Nanobody design against Prophage PssSM-02

Target sequence: MEDTPLLVSLLKRMNENQLALGAAIEELSNWVEQRGSTEVAQNIRGALDTLDGNEGFITLALASLAAEGRTKK

Starting nanobody, numbered sequentially along the chain: QVQLQESGGGLVQAGGSLRLSCAASERSSKMISVGWFRQAPGREREFLAQIRWSTGTPYYAESVKDRTTISRDNAKNTVYLEMNNLNADDTGIYFCAAVYRLSRSLPSIGLYWGQGTQVTVSS

Co-folded model of the target and the binder:
């Protein structure tokens, strides 16, 4: 049997890193827009919307894995 | 703050169907995904299905996908769960959960749970 609690913890930490990077990129996008590069900022936000969609799935999946994986084995 | 209210639970005969609703108190383009979970007596909470709010794209747990449908009504800010061919193992408390975009700083998203609605399957 593989170490499911460690794997779930790893996935949670990777997700936290993704959220932090997304927030940092959003701040840079705002700065770029303030300097007049509106099209670049819009393109960046479009990519971030994709991350938002995946984040919903990941958050719900992690909630499921944390509950089931840790207590059944 | 976001509040979720499940409804549609109760007593159902074996072989029958359940049809649950989850209404969110805040109508917002910031809602990302909604999922359904259940907790049977003496067991851990189990994932059933989730739906991406913007597209309506569903994802189902393998154990229930052949008899389960998740959908949403954008105008009513509500998500529905239908499950057919119920048996005693489907008895439990059914919860909805929603993921929202909160802000541009951390934490940037929030996960909110409803209070749950009891479903009891009788023979």

All structures and binding outcomes here were predicted by computation, and none was measured.

Round 1. The nanobody received serine in place of Gln50, a CDR2 residue that rested against the target's Phe57 and Leu60. Its rank was essentially unchanged, so the starting design remained the current lead. Serine only grazed those residues, suggesting that close contact here mattered little.

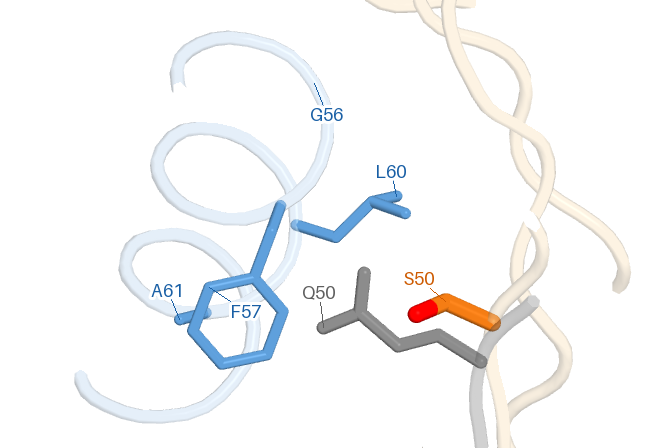
Serine in place of Gln50 near target Phe57 and Leu60, with the old side chain gray, the new one orange and target residues blue. These views use one predicted model apiece and draw its polar contacts as dashes; the text counts only contacts that most of the models share.

Round 2. Three mutations came together: alanine in place of Ser33 (CDR1), aspartate in place of Thr55 (CDR2) and valine in place of Ile109 (CDR3). Ser33 had touched target Gly56, Ile109 had touched Glu55 and Thr59, and Thr55 had no stable partner. The variant ranked higher and became the current lead. Ala33 kept Gly56, Asp55 stayed free, and Val109 met Leu19 and Glu55. The binder's Ile32 also reached Glu55 and Gly56. The fit may have tightened, but no single mutation could be credited.

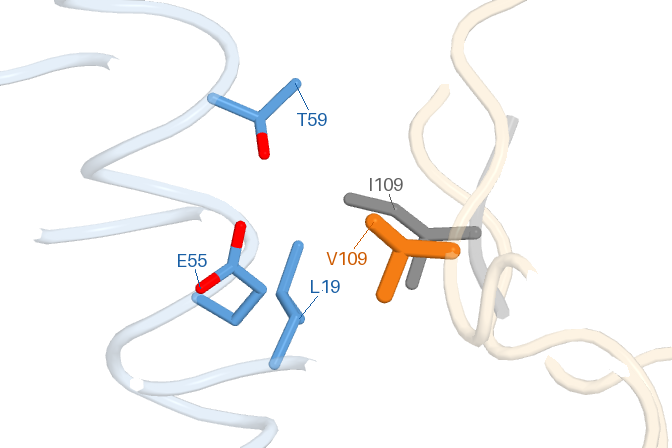
Valine in place of Ile109, with target Leu19, Glu55 and Thr59.

Round 3. CDR3 took valine in place of Ala97, alanine in place of Val99 and isoleucine in place of Leu111. Ala97 had skimmed target Leu60, Val99 had covered Gly56, Thr59 and Leu60, and Leu111 had touched Thr59. The predicted loss was large. No reliable binding arrangement emerged, leaving the cause uncertain, though shrinking Val99 could have opened a gap.

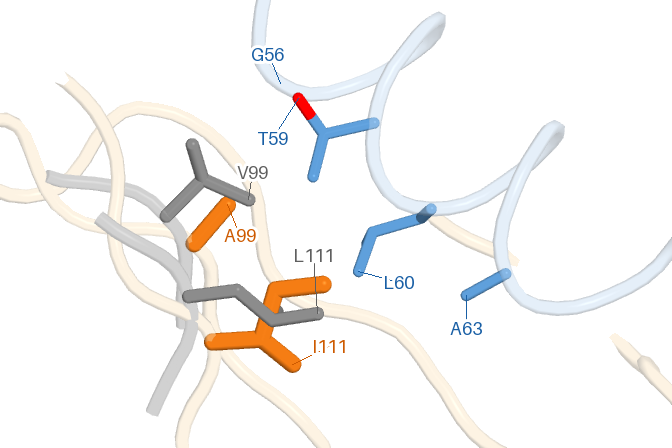
Alanine in place of Val99 and isoleucine in place of Leu111, near target Gly56, Thr59, Leu60 and Ala63.

Round 4. The mutations were methionine in place of Lys30 (CDR1), isoleucine in place of Tyr59 (CDR2) and isoleucine in place of Val99. Lys30 had no lasting target contact, Tyr59 lay against Phe57, and Val99 against Gly56, Thr59 and Leu60. This was a poorer predicted binder and was dropped. Each position kept its contact pattern, while the binder's Ile32 lost Gly56. Extra bulk at 99 or the missing aromatic ring at 59 might have been responsible.

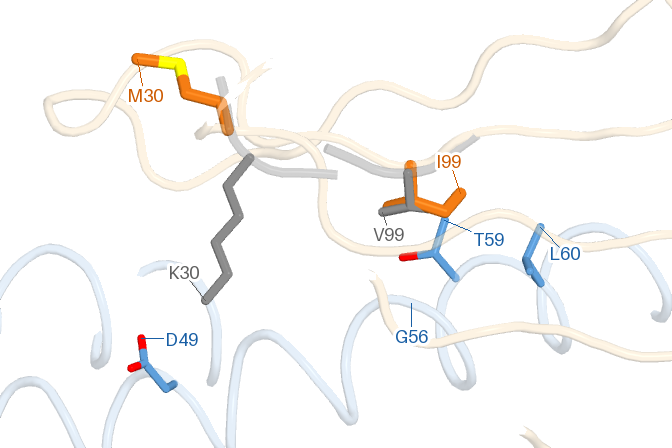
Isoleucine in place of Val99 and methionine in place of Lys30, with target Asp49, Gly56, Thr59 and Leu60.

Round 5. CDR3 received asparagine in place of Ser108, which had brushed target Leu19. Predicted binding held level, and the current lead stayed. Asparagine lightly touched Leu19 and Ala23, consistent with a tolerant edge position. The binder's Ile32 lost Asp52 and its Glu44 lost Thr71, at no evident cost.

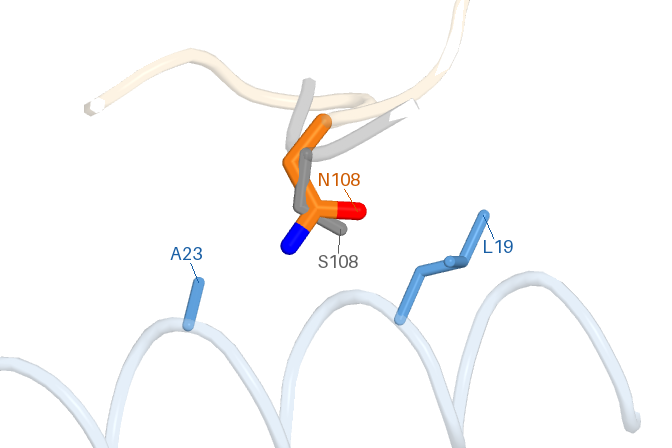
Asparagine in place of Ser108, beside target Leu19 and Ala23.

Round 6. Proline went in place of Arg101, a CDR3 residue salt-bridged to target Asp52. The mutation was predicted to diminish binding and was not kept. Proline found no stable partner, and contacts from the binder's Ile32 to Asp52 and Arg104 to Glu26 lapsed. Removing a positive charge from this acidic patch was the likely cause.

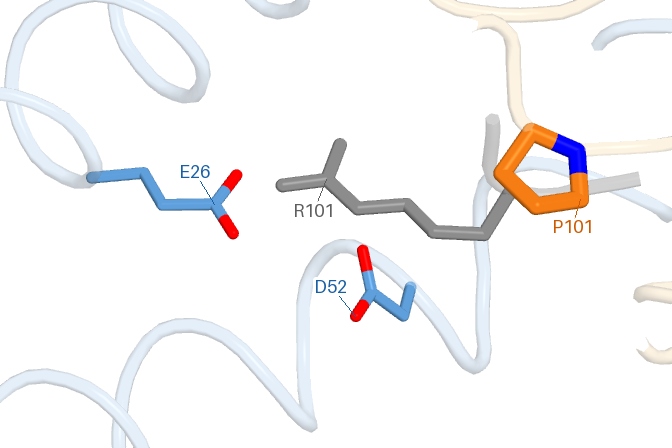
Proline in place of Arg101, with target Glu26 and Asp52.

Round 7. CDR1 took leucine in place of Ile32, which had lain against target Asp52, Glu55 and Gly56. A predicted gain made this the current lead. Leucine kept Asp52 and Glu55, and the binder's Lys30 now formed a salt bridge with Asp52. Moving the side chain's branch point away from the backbone may have let the loop settle better.

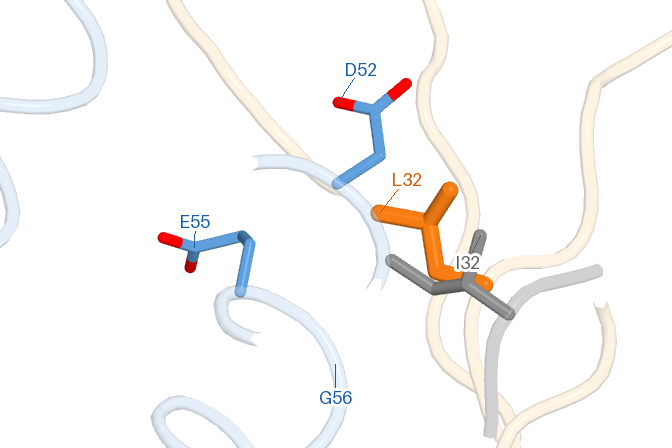
Leucine in place of Ile32, against target Asp52, Glu55 and Gly56.

Round 8. This round combined tyrosine in place of Lys30, alanine in place of Arg101 and lysine in place of Arg104 (CDR3). In the current lead, these formed salt bridges to the target: Lys30 with Asp49 and Asp52, Arg101 with Asp52, and Arg104 with Glu26. The variant ranked far lower. Lys104 preserved its bridge, but Tyr30 and Ala101 made no lasting contact, and the binder's Leu32 lost Asp52. Stripping positive charge from around the aspartates probably drove the decline.

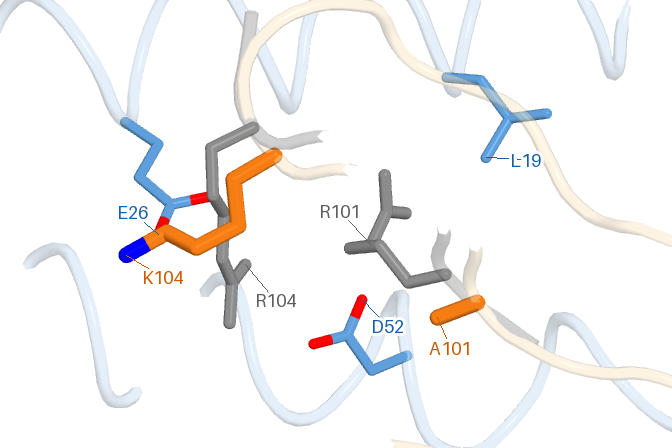
Lysine in place of Arg104 and alanine in place of Arg101, with target Leu19, Glu26 and Asp52.

Round 9. The binder took phenylalanine in place of Leu32, glutamine in place of Arg52 (CDR2) and phenylalanine in place of Leu111. Leu32 had touched target Asp52 and Glu55, Arg52 had touched Gly53, and Leu111 had touched Thr59. The result was a much poorer predicted binder. Phe32 kept the same partners, Gln52 shifted to Phe57, and Phe111 spread over Thr59, Leu60 and Ala63. The binder's Lys30 lost its bridge to Asp49. Crowding or lost charge could have contributed, but the effects were inseparable.

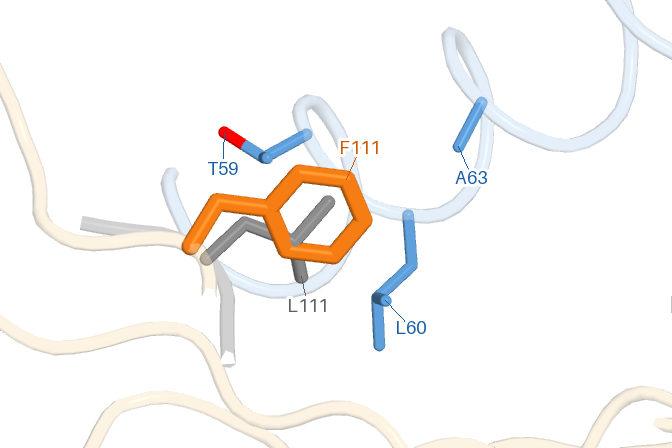
Phenylalanine in place of Leu111, near target Thr59, Leu60 and Ala63.

Round 10. Serine returned in place of Ala33, which sat against target Gly56. The rank hardly moved, and alanine was retained. Serine made the same contact, so either small residue seemed to fit, and round 2's gain probably owed little to this position.

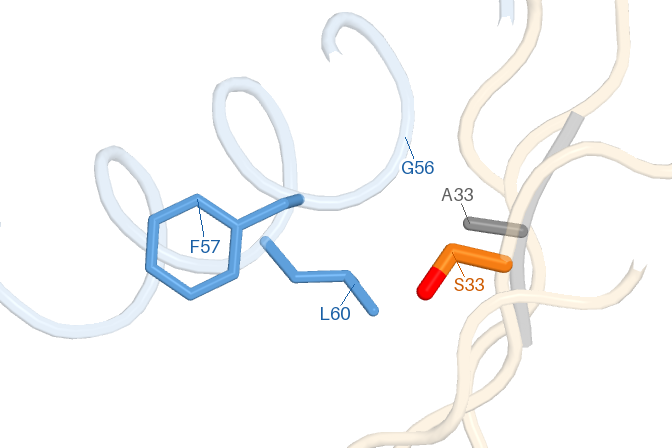
Serine in place of Ala33, near target Gly56, Phe57 and Leu60.

Round 11. CDR1 received proline in place of Gly35, which had made glancing contact with target Leu60. This was predicted to diminish binding sharply. The complex could not be modelled with confidence. Proline's ring may have needed unavailable space or distorted the backbone.

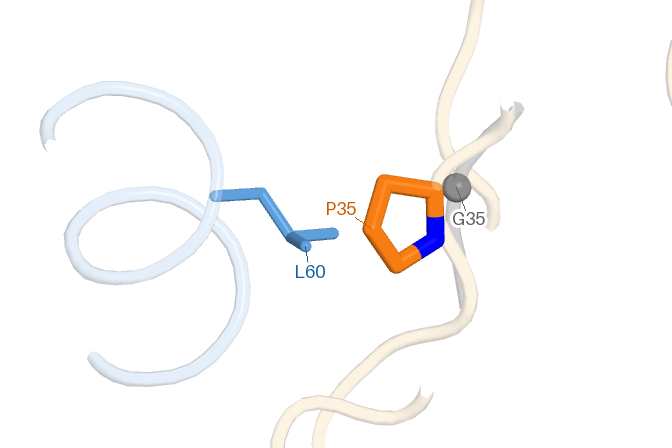
Proline in place of Gly35, laid onto the current lead's pose beside target Leu60.

Round 12. Next came leucine in place of Val34, a CDR1 residue that just reached target Leu60. The prediction was about even, and the current lead stood. Leucine's contact was equally faint, suggesting that this side chain contributed little to the interface.

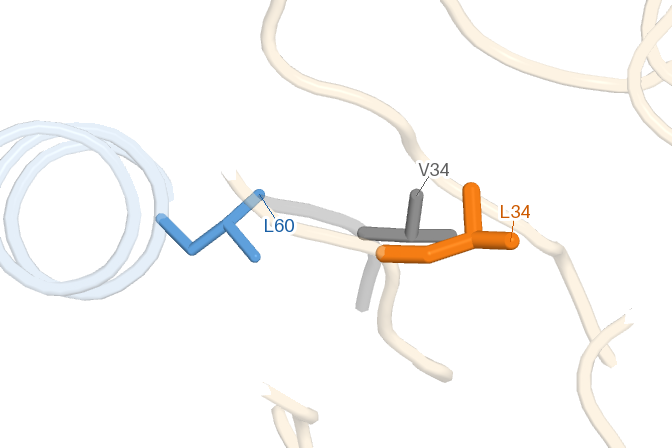
Leucine in place of Val34, near target Leu60.

Round 13. The binder took serine in place of Gly35, the residue grazing target Leu60. It ranked lower and was set aside. Serine pressed more fully against Leu60, so even a small polar side chain apparently intruded on space the leucine needed.

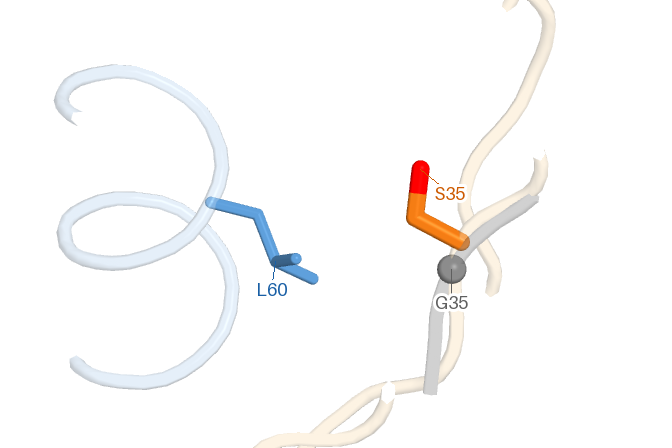
Serine in place of Gly35, next to target Leu60.

Round 14. Serine was tried in place of Arg101, the salt-bridge partner of target Asp52. A predicted loss followed. Serine made no stable contact, and the binder's Lys30 sat less closely against Asp52. Because serine lacks proline's rigidity, the missing arginine was the simplest explanation for both this round and round 6.

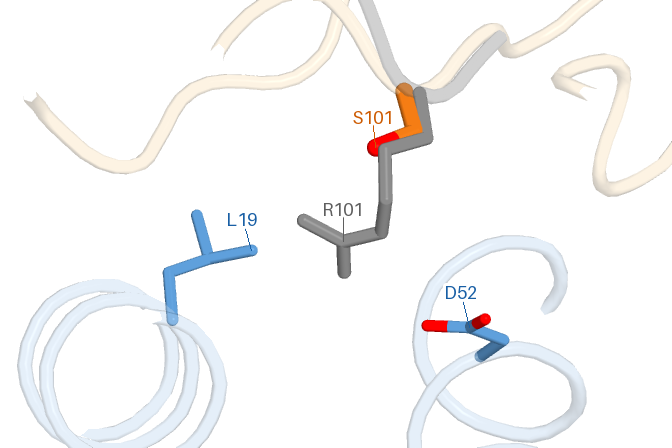
Serine in place of Arg101, with target Leu19 and Asp52.

Round 15. The mutation was asparagine in place of Gly35, at the fringe of target Leu60. The variant ranked far lower. Asn35 and the binder's Leu111 both contacted Leu60, while its Gln50 lost Leu60 and its Lys30 loosened from Asp52. The steeper decline than with serine fitted a site with no spare room.

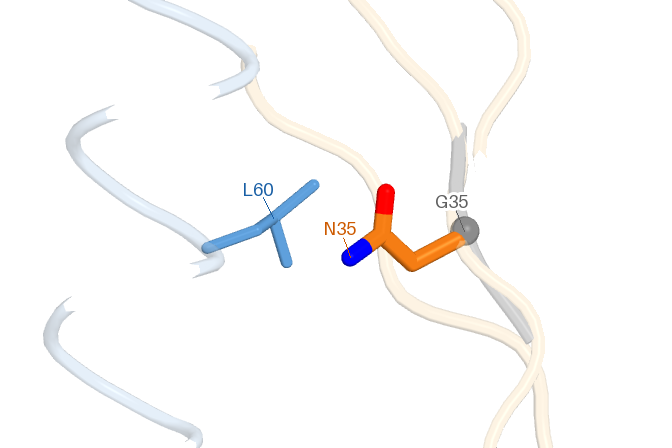
Asparagine in place of Gly35, next to target Leu60.

Round 16. CDR1 took arginine in place of Ala33, which rested on target Gly56. The predicted loss was large. Arginine touched Gly56 and Phe57 and hydrogen-bonded to the Gly53 backbone, and the binder's Ser108 bonded to Glu55. However, its Lys30 lost the bridges to Asp49 and Asp52. The long side chain probably forced a shift where alanine and serine had fitted snugly.

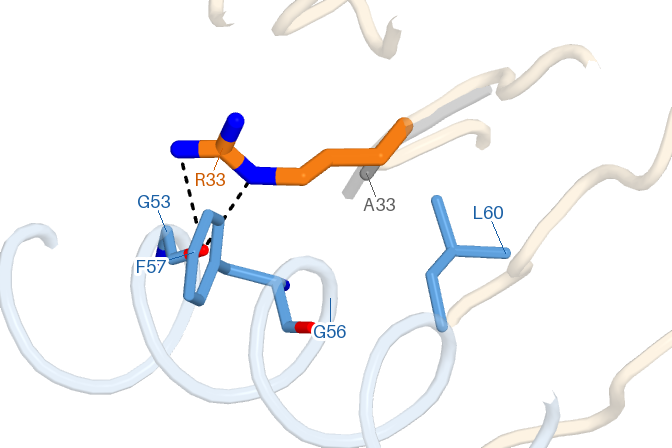
Arginine in place of Ala33, with target Gly53, Gly56, Phe57 and Leu60.

Round 17. CDR3 received proline in place of Leu102, which had no consistent target contact. This was predicted to boost binding and became the current lead. Proline also stayed clear of the target, but the binder's Arg104 gained contact with Leu48 and a hydrogen bond to the Arg45 backbone, and its Ser105 bonded to Glu27. The Lys30 salt bridges disappeared. Proline may have stiffened the loop in a shape that presented its neighbors better.

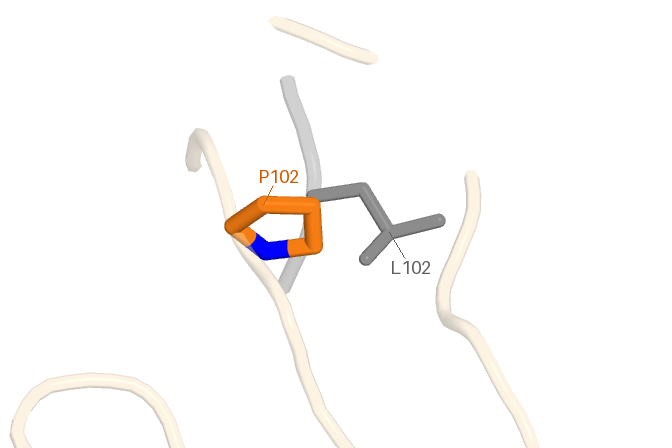
Proline in place of Leu102, with no target residue near enough to draw.

The round 17 design was the best overall and ranked far higher than the start, with a confidently predicted interface. It carried Leu32, Ala33, Asp55, Pro102 and Val109.

Final sequence: QVQLQESGGGLVQAGGSLRLSCAASERSSKMLAVGWFRQAPGREREFLAQIRWSDGTPYYAESVKDRTTISRDNAKNTVYLEMNNLNADDTGIYFCAAVYRPSRSLPSVGLYWGQGTQVTVSS

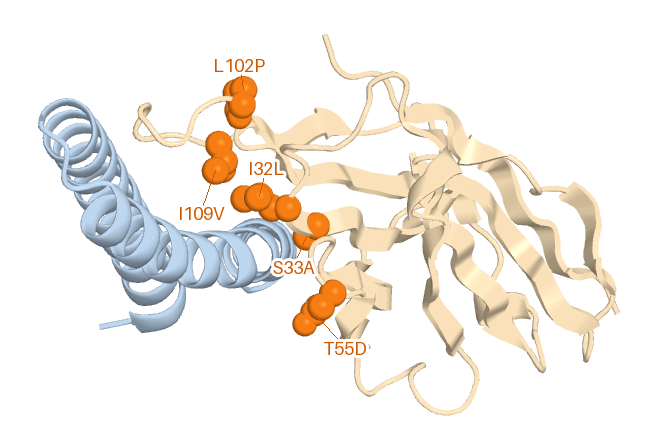
The final complex, with the target pale blue, the binder pale orange and side chains differing from the start as orange spheres.

The predictions favored positive charge facing the target's acidic helical surface. The binder's Arg101 paired with Asp52, and its Arg104 finally bridged Glu26, Asp49 and Asp52, with Pro102 probably shaping the loop. The Lys30 bridges appeared dispensable in that arrangement.

Around target Gly56, Thr59 and Leu60, the predictions favored a close, compact fit: glycine at binder position 35, alanine or serine at 33, and leucine nearby at 32. Nonpolar Val99, Val109 and Leu111 covered this stretch, Tyr59 met target Phe57, and framework Phe37 and Phe47 lay against Ser64, although none was tested alone. Binder positions 34, 50 and 108 tolerated the substitutions tried. The changes to avoid were removing Arg101, adding a side chain at 35 and placing a bulky residue at 33, since extra contacts at those last two positions came with poorer predicted binding.